Biochemist: The target is the VWFC domain of Bombyx mori hemocytin: VACRHQDNVYKVGEKWKSPTDVCETYECAADGDGKLQRLAAVQRCDRHCQPGWKYVPAEADSGQCCGKCE

The starting antibody Fv, numbered sequentially along its heavy (HC) and light (LC) chains, is: VH: EVTLKESGPALVKPTQTLTLTCTFSGFSPSTSEAEDGWIRQPPGKALEWLANINWKDKKHYNPSLKNRLTISKDTSKNQVVLTMTNMDPVDTATYYCARFPTIYEPVWGQGTMVTVSS VL: DIQMTQSPSSLSASVGDRVTITCLASEDIRRGLAWYQQKPGKAPKLLIYASSFLQSGVPSRFSGSGSGTDYTLTISSLQPEDFATYYCQQIFDTRDTFGGGTKVEIK

Predicted starting complex, target first:
Amino acid sequence: VACRHQDNVYKVGEKWKSPTDVCETYECAADGDGKLQRLAAVQRCDRHCQPGWKYVPAEADSGQCCGKCE
Amino acid sequence: EVTLKESGPALVKPTQTLTLTCTFSGFSPSTSEAEDGWIRQPPGKALEWLANINWKDKKHYNPSLKNRLTISKDTSKNQVVLTMTNMDPVDTATYYCARFPTIYEPVWGQGTMVTVSS
Amino acid sequence: DIQMTQSPSSLSASVGDRVTITCLASEDIRRGLAWYQQKPGKAPKLLIYASSFLQSGVPSRFSGSGSGTDYTLTISSLQPEDFATYYCQQIFDTRDTFGGGTKVEIK
């Protein structure tokens, strides 16, 4: 009655981050038949800065999915 | 389960302003960080994104139409409104609203056909 | 803005064929890609989200793959109800963009 991912156990409704992609988040969910499945979502990035500001992508291995405006 | 319904005029004359309303109904525990938007499709042609608005009222517009579009949200009525100025026959299309939660499936309205002609 | 190049624009296939449709993004979209099926006169129907996650109720013959800039929708054994137009949508950048579509027709 729980999702398994890489030796971890997650309850229905519980969320966790992908170990390999900082932009990906998973959730344990039950479908209409009661079967458990791992859902995924991808973080959306707002890369559209105010005039005069520049979007700077996140550095590799920084733990950040999205960059920021500078 | 959230459902979306587009409403607005089916016929608009050239140069007029189109106002479309998307009304949300139902319960969704995942809507707190959703983005709502509009997409259109001219008959026989591809889907074209128009605009969206997020839960913090941040707005984005298709650059080729930016000066013609305004999107707003009325949370008291569970509505998202699109205004498009200076309509032209080439703007004839089916207009869809959609909600894009960050974790779950997007939800689309059934679409509303808008014809622009004299 | 991120441009999505979808190919082919159309294809002809027979029932039982394996069909592959591709979308190429102009920059890395971090698996932020959805696939839709659209039949004439109907709203688009979501098939795949986050590159490879099958939407509830979609037959298992549909699959998605890819990362970075290259993404693929595969129908392992085409069925009569699969003749439709297919669209990809990047959902990484907040300014969504769609591919130009792929019409799948009976051979």

Structural biologist: Every structure here is predicted, and every binding outcome is inferred from those structures rather than measured.

Biochemist: Would a mutant with HC Lys58Tyr and LC Gly32Tyr bind less well than the start?

Structural biologist: Yes, it is predicted to. LC Tyr32 reaches target Glu24, Leu39 and Val42, but the pose shifts, and the HC Lys58 salt bridge to target Asp46 disappears, along with bridges to Glu24 and Arg47. The start remains the incumbent.

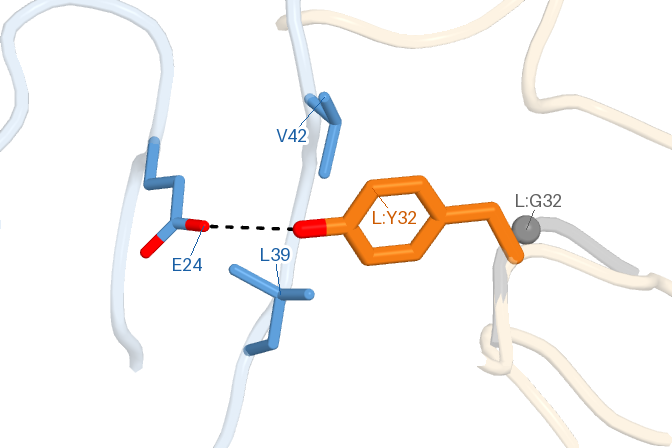
LC Gly32Tyr near target Glu24, Leu39 and Val42, with the old binder overlaid on the new pose (old residue gray, new orange, target blue). Each close-up shows one of several predicted models, with close polar atoms joined by dashes; the text goes by what most predictions agree on, which may be fewer bonds.

Biochemist: Characterise the outcome of LC Tyr49Ile, Ile91Asp and Arg95Met.

Structural biologist: Predicted binding is impaired. Originally, LC Tyr49 grazes target Leu39 and Ala40, LC Ile91 makes a backbone hydrogen bond to target Arg44, and LC Arg95 rests against target His48. The mutant cannot be placed reliably, so the cause is unclear.

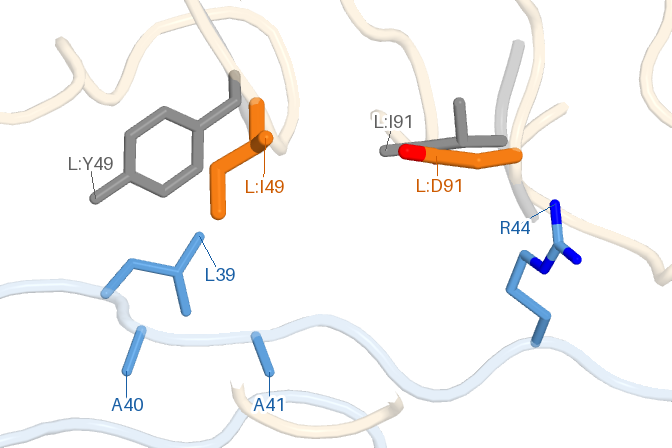
LC Tyr49Ile and Ile91Asp with target Leu39, Ala40, Ala41 and Arg44.

Biochemist: How would binding shift with LC Phe92Tyr and Asp96Gln?

Structural biologist: It is expected to weaken. LC Tyr92 keeps the backbone bond to target Cys45, but target Arg44 loses its salt bridges to both LC Asp96 and HC Glu35. That arginine probably needs acidic partners.

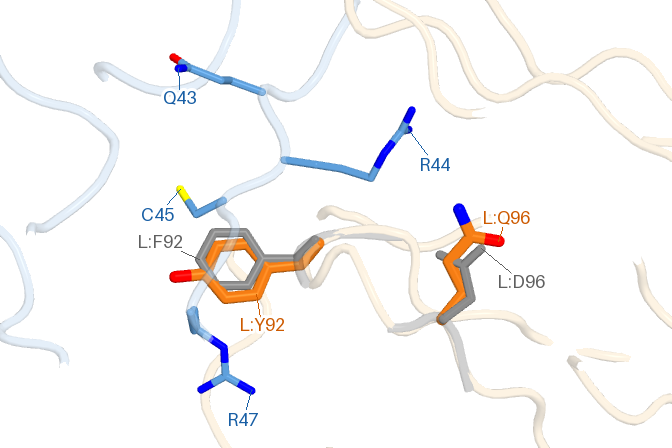
LC Phe92Tyr and Asp96Gln with target Arg44, Cys45 and Arg47.

Biochemist: True or false: LC Arg31Asn with Ala50Met binds less tightly than the incumbent.

Structural biologist: True, as modelled. The LC Arg31 salt bridge to target Glu24 goes, and the antibody sits differently: LC position 50, formerly near target Ala40 and Val42, now meets Asp46.

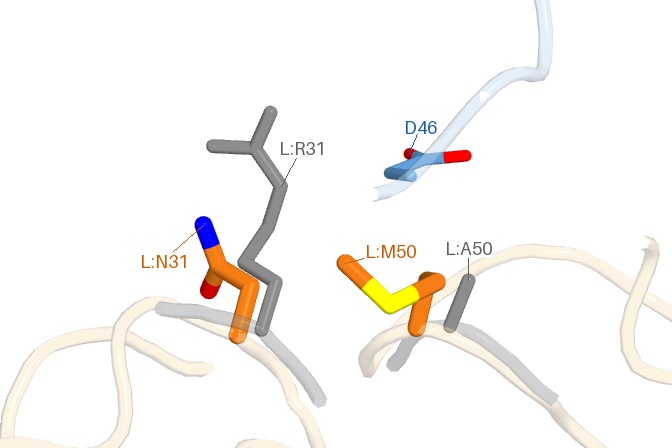
LC Arg31Asn and Ala50Met with target Asp46, the old binder overlaid on the new pose.

Biochemist: Would LC Phe92Tyr, Arg95His and Asp96Glu together bind less well?

Structural biologist: Yes, predicted binding drops. All three positions keep their partners, target Cys45, His48 and Arg44 respectively, so local contacts explain little. Farther away, LC Arg30 loses its bond to target Cys65, and LC Phe53 leaves target Tyr26 and Leu39.

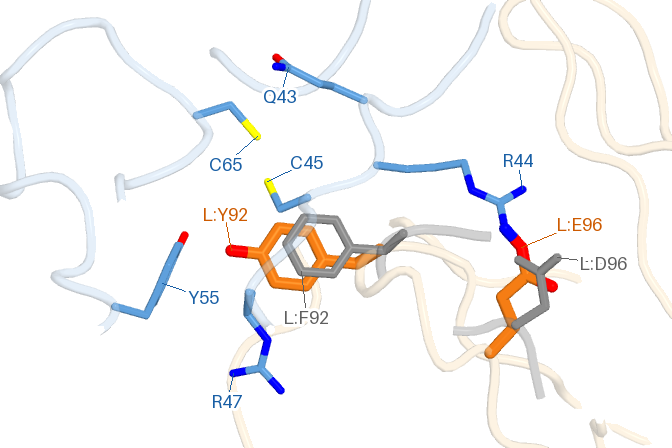
LC Phe92Tyr and Asp96Glu with target Arg44, Cys45 and Cys65.

Biochemist: What is the outcome of HC Ile103Phe, in CDR-H3?

Structural biologist: Improved binding is predicted. Isoleucine lies against target Ala41 alone, whereas phenylalanine also reaches Lys15, Thr25, Tyr26, Glu27, Leu39 and Ala40. The broad ring apparently covers these strands better. This becomes the incumbent.

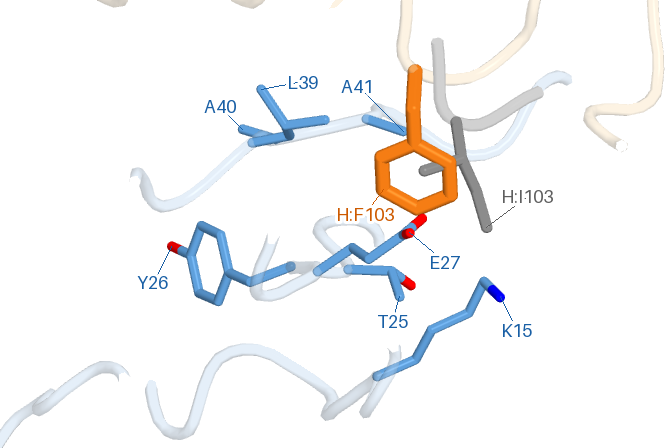
HC Ile103Phe with target Lys15, Thr25 to Glu27, and Leu39 to Ala41.

Biochemist: How would binding respond to HC Glu35Asp and LC Glu27Met?

Structural biologist: No real shift is expected, so the incumbent stays. The shorter HC acid still pairs with target Arg44. LC Met27 trades a salt bridge with target Arg47 for packing, perhaps offset by a new bridge from LC Arg30 to target Asp21.

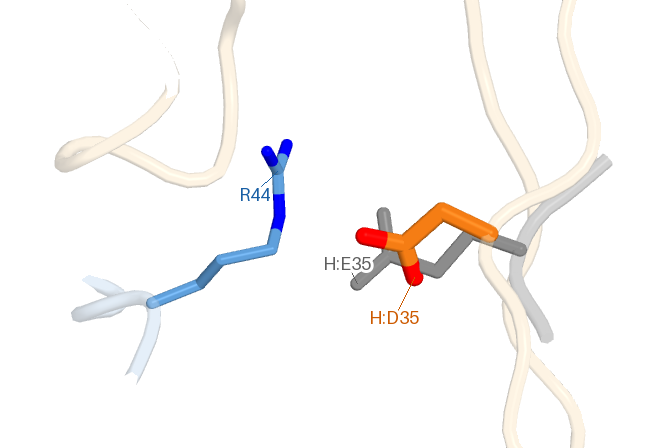
HC Glu35Asp with target Arg44.

Biochemist: True or false: LC Arg31Lys with Thr94Val binds less tightly.

Structural biologist: False; computed binding is roughly equal, and the pair is not kept. LC Lys31 loses arginine's salt bridge to target Glu24. LC Val94, shaped much like threonine, preserves the backbone hydrogen bonds to target Arg44 and Cys45.

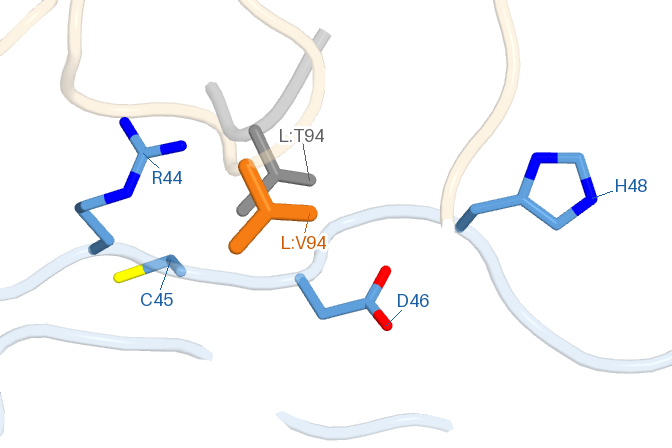
LC Thr94Val with target Arg44, Cys45, Asp46 and His48.

Biochemist: Would LC Arg31Lys with Ile91Asn bind less well?

Structural biologist: No, it is predicted to bind better, and both changes carry forward. LC Lys31 again gives up the bridge to target Glu24, while LC Asn91 retains the backbone bond to target Arg44. Elsewhere, HC Tyr104 gains target Glu27 and LC Arg30 gains target Asp21, but that also happens in the previous mutant, so the contacts offer no clear explanation.

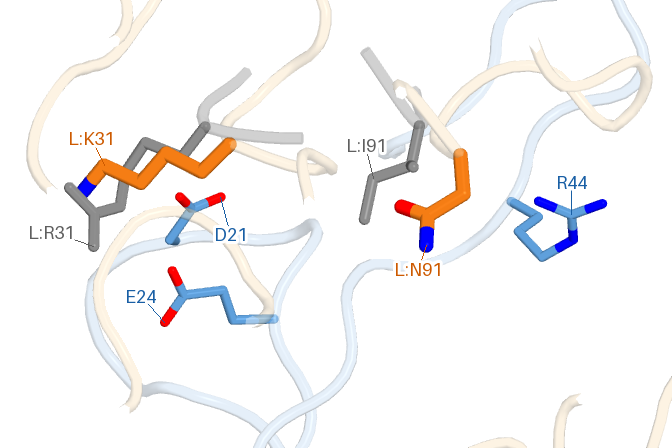
LC Arg31Lys and Ile91Asn with target Asp21, Glu24 and Arg44.

Biochemist: Characterise LC Glu27Gln with Ala50Gly.

Structural biologist: Modelled binding is impaired. LC Gln27 holds target Arg47 by a hydrogen bond instead of a salt bridge, and LC Gly50 only brushes target Val42. Methionine also removes that charge in an earlier mutant without a net penalty, so charge alone may not explain it.

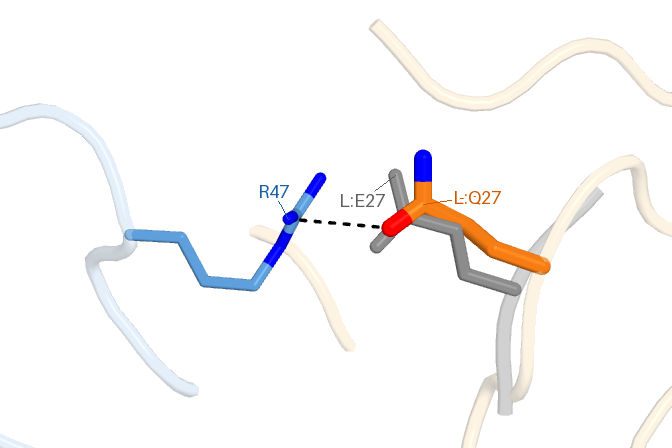
LC Glu27Gln with target Arg47.

Biochemist: How would binding shift with HC Thr102Gln plus LC Ser52Arg and Phe53Tyr?

Structural biologist: It is expected to strengthen, and all three join the incumbent. In CDR-L2, LC Arg52 forms a salt bridge to target Glu24 where serine has no lasting contact, and LC Tyr53 adds a hydrogen bond to the same acid. HC position 102 stays peripheral. Pairing target Glu24 plausibly helps, though no change is isolated.

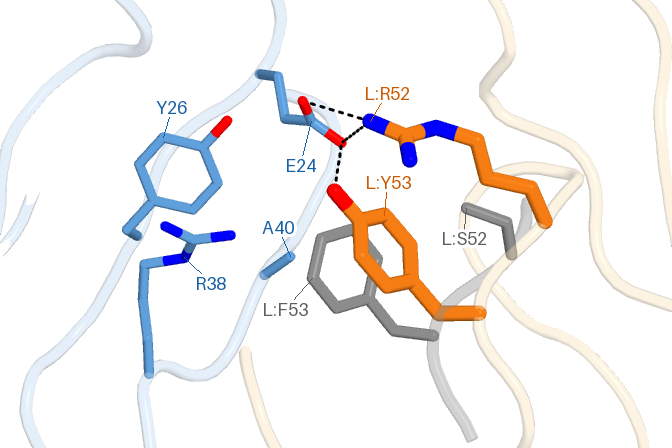
LC Ser52Arg and Phe53Tyr with target Glu24, Tyr26, Arg38 and Ala40.

Biochemist: True or false: LC Phe92Val with Thr94Glu binds less tightly.

Structural biologist: True, far less tightly in the prediction. LC Val92 keeps the backbone bond to target Cys45 but loses the ring's packing there. LC Glu94 forfeits the backbone bonds to target Arg44 and Cys45 and sits near Asp46, where like charges probably repel.

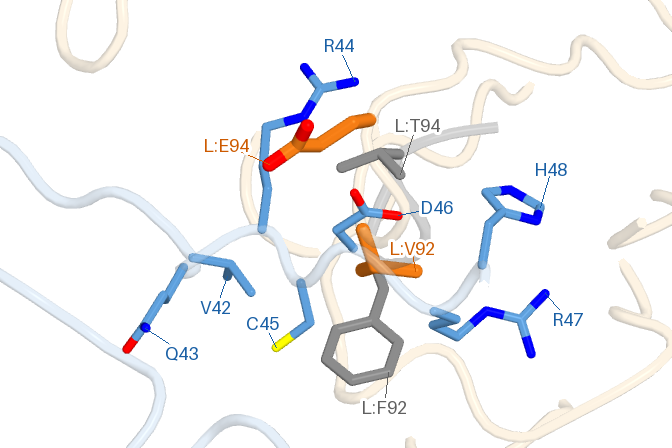
LC Phe92Val and Thr94Glu with target Val42 to His48.

Biochemist: Would HC Lys56Glu bind less well?

Structural biologist: No, about as well by prediction, and it is not adopted. Neither residue at this CDR-H2 position steadily touches the target, which probably explains why reversing the charge is tolerated.

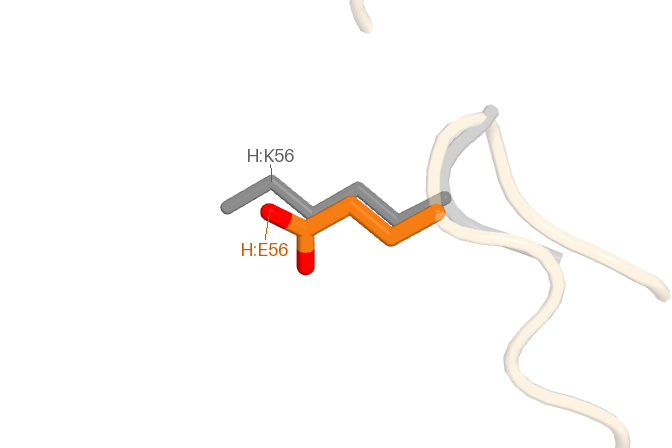
HC Lys56Glu, with no target residue near enough to draw.

Biochemist: Characterise the outcome of HC Tyr104Phe.

Structural biologist: Predicted binding is essentially unchanged, so tyrosine stays. The ring still rests on target Leu39, and the lost hydrogen bond to target Glu27 seems dispensable. The HC Lys58 bridge to target Asp46 also lapses without evident cost.

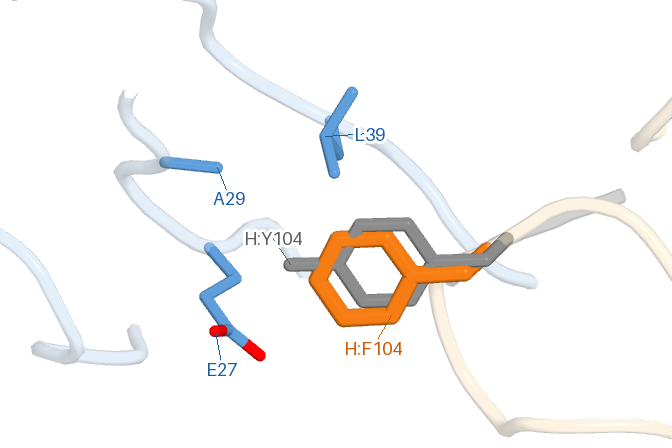
HC Tyr104Phe with target Glu27, Ala29 and Leu39.

Biochemist: How would binding move with HC Lys56Asp and Phe103Ile plus LC Phe92Gly?

Structural biologist: It is expected to weaken sharply. HC Ile103 loses target Thr25, Tyr26 and Ala40, while LC Gly92 retains only the backbone bond to target Cys45. HC position 56 remains out of contact, so removing the two rings is the likelier cause.

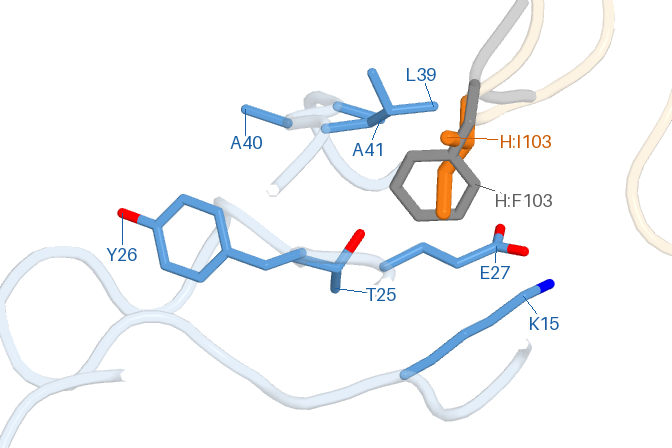
HC Phe103Ile with target Lys15, Thr25 to Glu27, and Leu39 to Ala41.

Biochemist: True or false: HC Glu35Gln with LC Asn91Tyr and Asp93Leu binds less tightly.

Structural biologist: True, by a wide computed margin. Target Arg44 loses the HC Glu35 salt bridge and the LC Asn91 backbone bond. LC Leu93 packs against target Cys45 and Arg47 but cannot replace aspartate's bridge to Arg47 or hydrogen bond to His48. Packing seems a poor substitute for polar pairing along this loop.

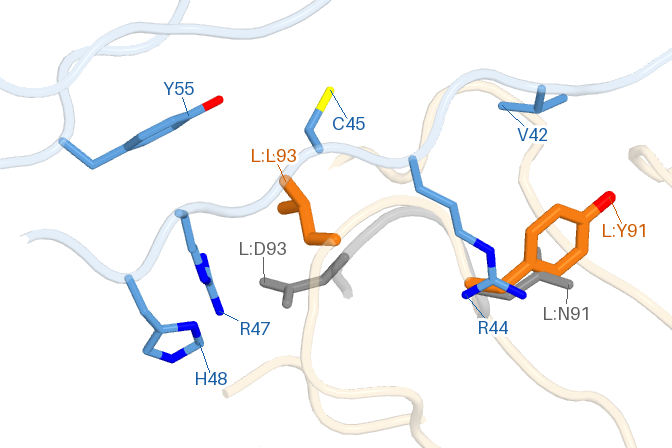
LC Asn91Tyr and Asp93Leu with target Arg44, Cys45, Arg47 and His48.

Biochemist: Would HC Phe103Val with LC Asn91Gln and Asp93Gln bind less well?

Structural biologist: Yes, much less well as modelled. The small HC Val103 reaches only target Glu27, Leu39 and Ala41. LC Gln91 loses the backbone bond to target Arg44, and LC Gln93 bonds to the backbone of target Arg47 instead of pairing with its charge. Any of these could contribute.

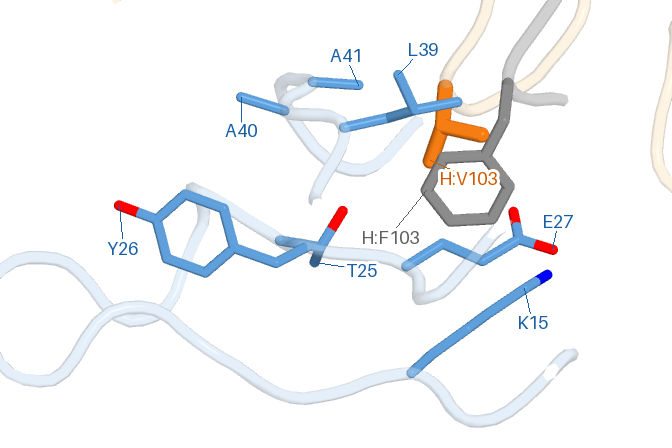
HC Phe103Val with target Lys15, Thr25 to Glu27, and Leu39 to Ala41.

Biochemist: What is the outcome of HC Tyr104Gln?

Structural biologist: Predicted binding is about the same, and the incumbent stays. Glutamine gives up both the hydrogen bond to target Glu27 and the packing against Leu39, suggesting that this position contributes little.

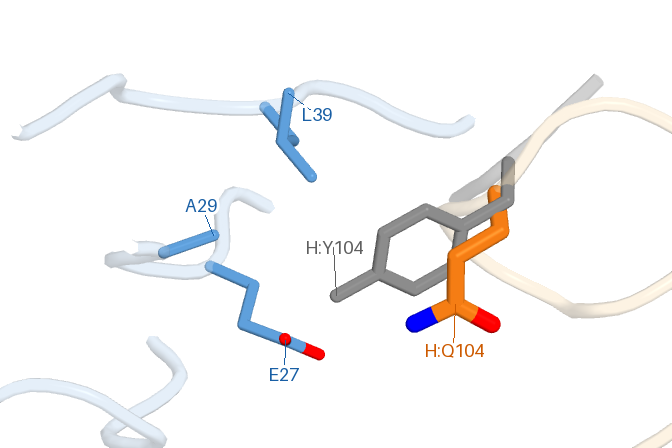
HC Tyr104Gln with target Glu27, Ala29 and Leu39.

Biochemist: Which design ranks best overall?

Structural biologist: The one carrying HC Thr102Gln and Ile103Phe with LC Arg31Lys, Ser52Arg, Phe53Tyr and Ile91Asn, predicted to bind far better than the start: VH: EVTLKESGPALVKPTQTLTLTCTFSGFSPSTSEAEDGWIRQPPGKALEWLANINWKDKKHYNPSLKNRLTISKDTSKNQVVLTMTNMDPVDTATYYCARFPQFYEPVWGQGTMVTVSS VL: DIQMTQSPSSLSASVGDRVTITCLASEDIRKGLAWYQQKPGKAPKLLIYASRYLQSGVPSRFSGSGSGTDYTLTISSLQPEDFATYYCQQNFDTRDTFGGGTKVEIK

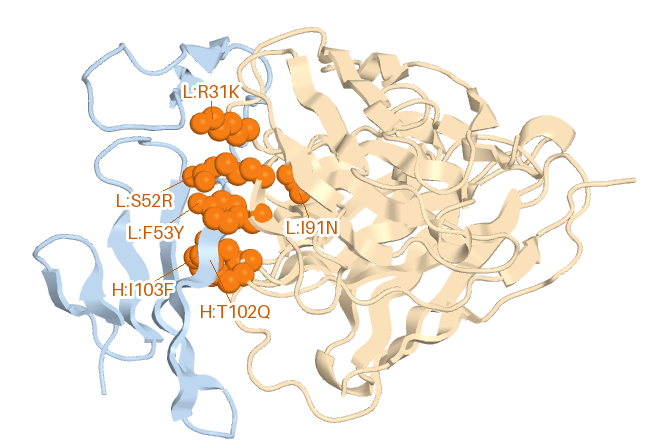
The final complex, with the target pale blue, the binder pale orange and side chains that differ from the start as orange spheres.

Biochemist: What does this target want from a binder?

Structural biologist: The predictions favor phenylalanine at HC 103, spread across the target's strands; it is the only gain traced to a single change. They also favor polar partners along the target's loop: acids at HC 35 and LC 96 for Arg44, and aspartate at LC 93 for Arg47 and His48. LC Asn91, Phe92 and Thr94 hold that loop through backbone bonds, with the ring against target Cys45. LC Arg52 and Tyr53 appear to suit target Glu24. These preferences come from combined changes, so they are less certain.

HC 56 and 104 tolerate the replacements tried. The predictions argue against smaller side chains at HC 103 or LC 92, an acid at LC 94 beside target Asp46, and neutralising the acids at HC 35, LC 93 or LC 96.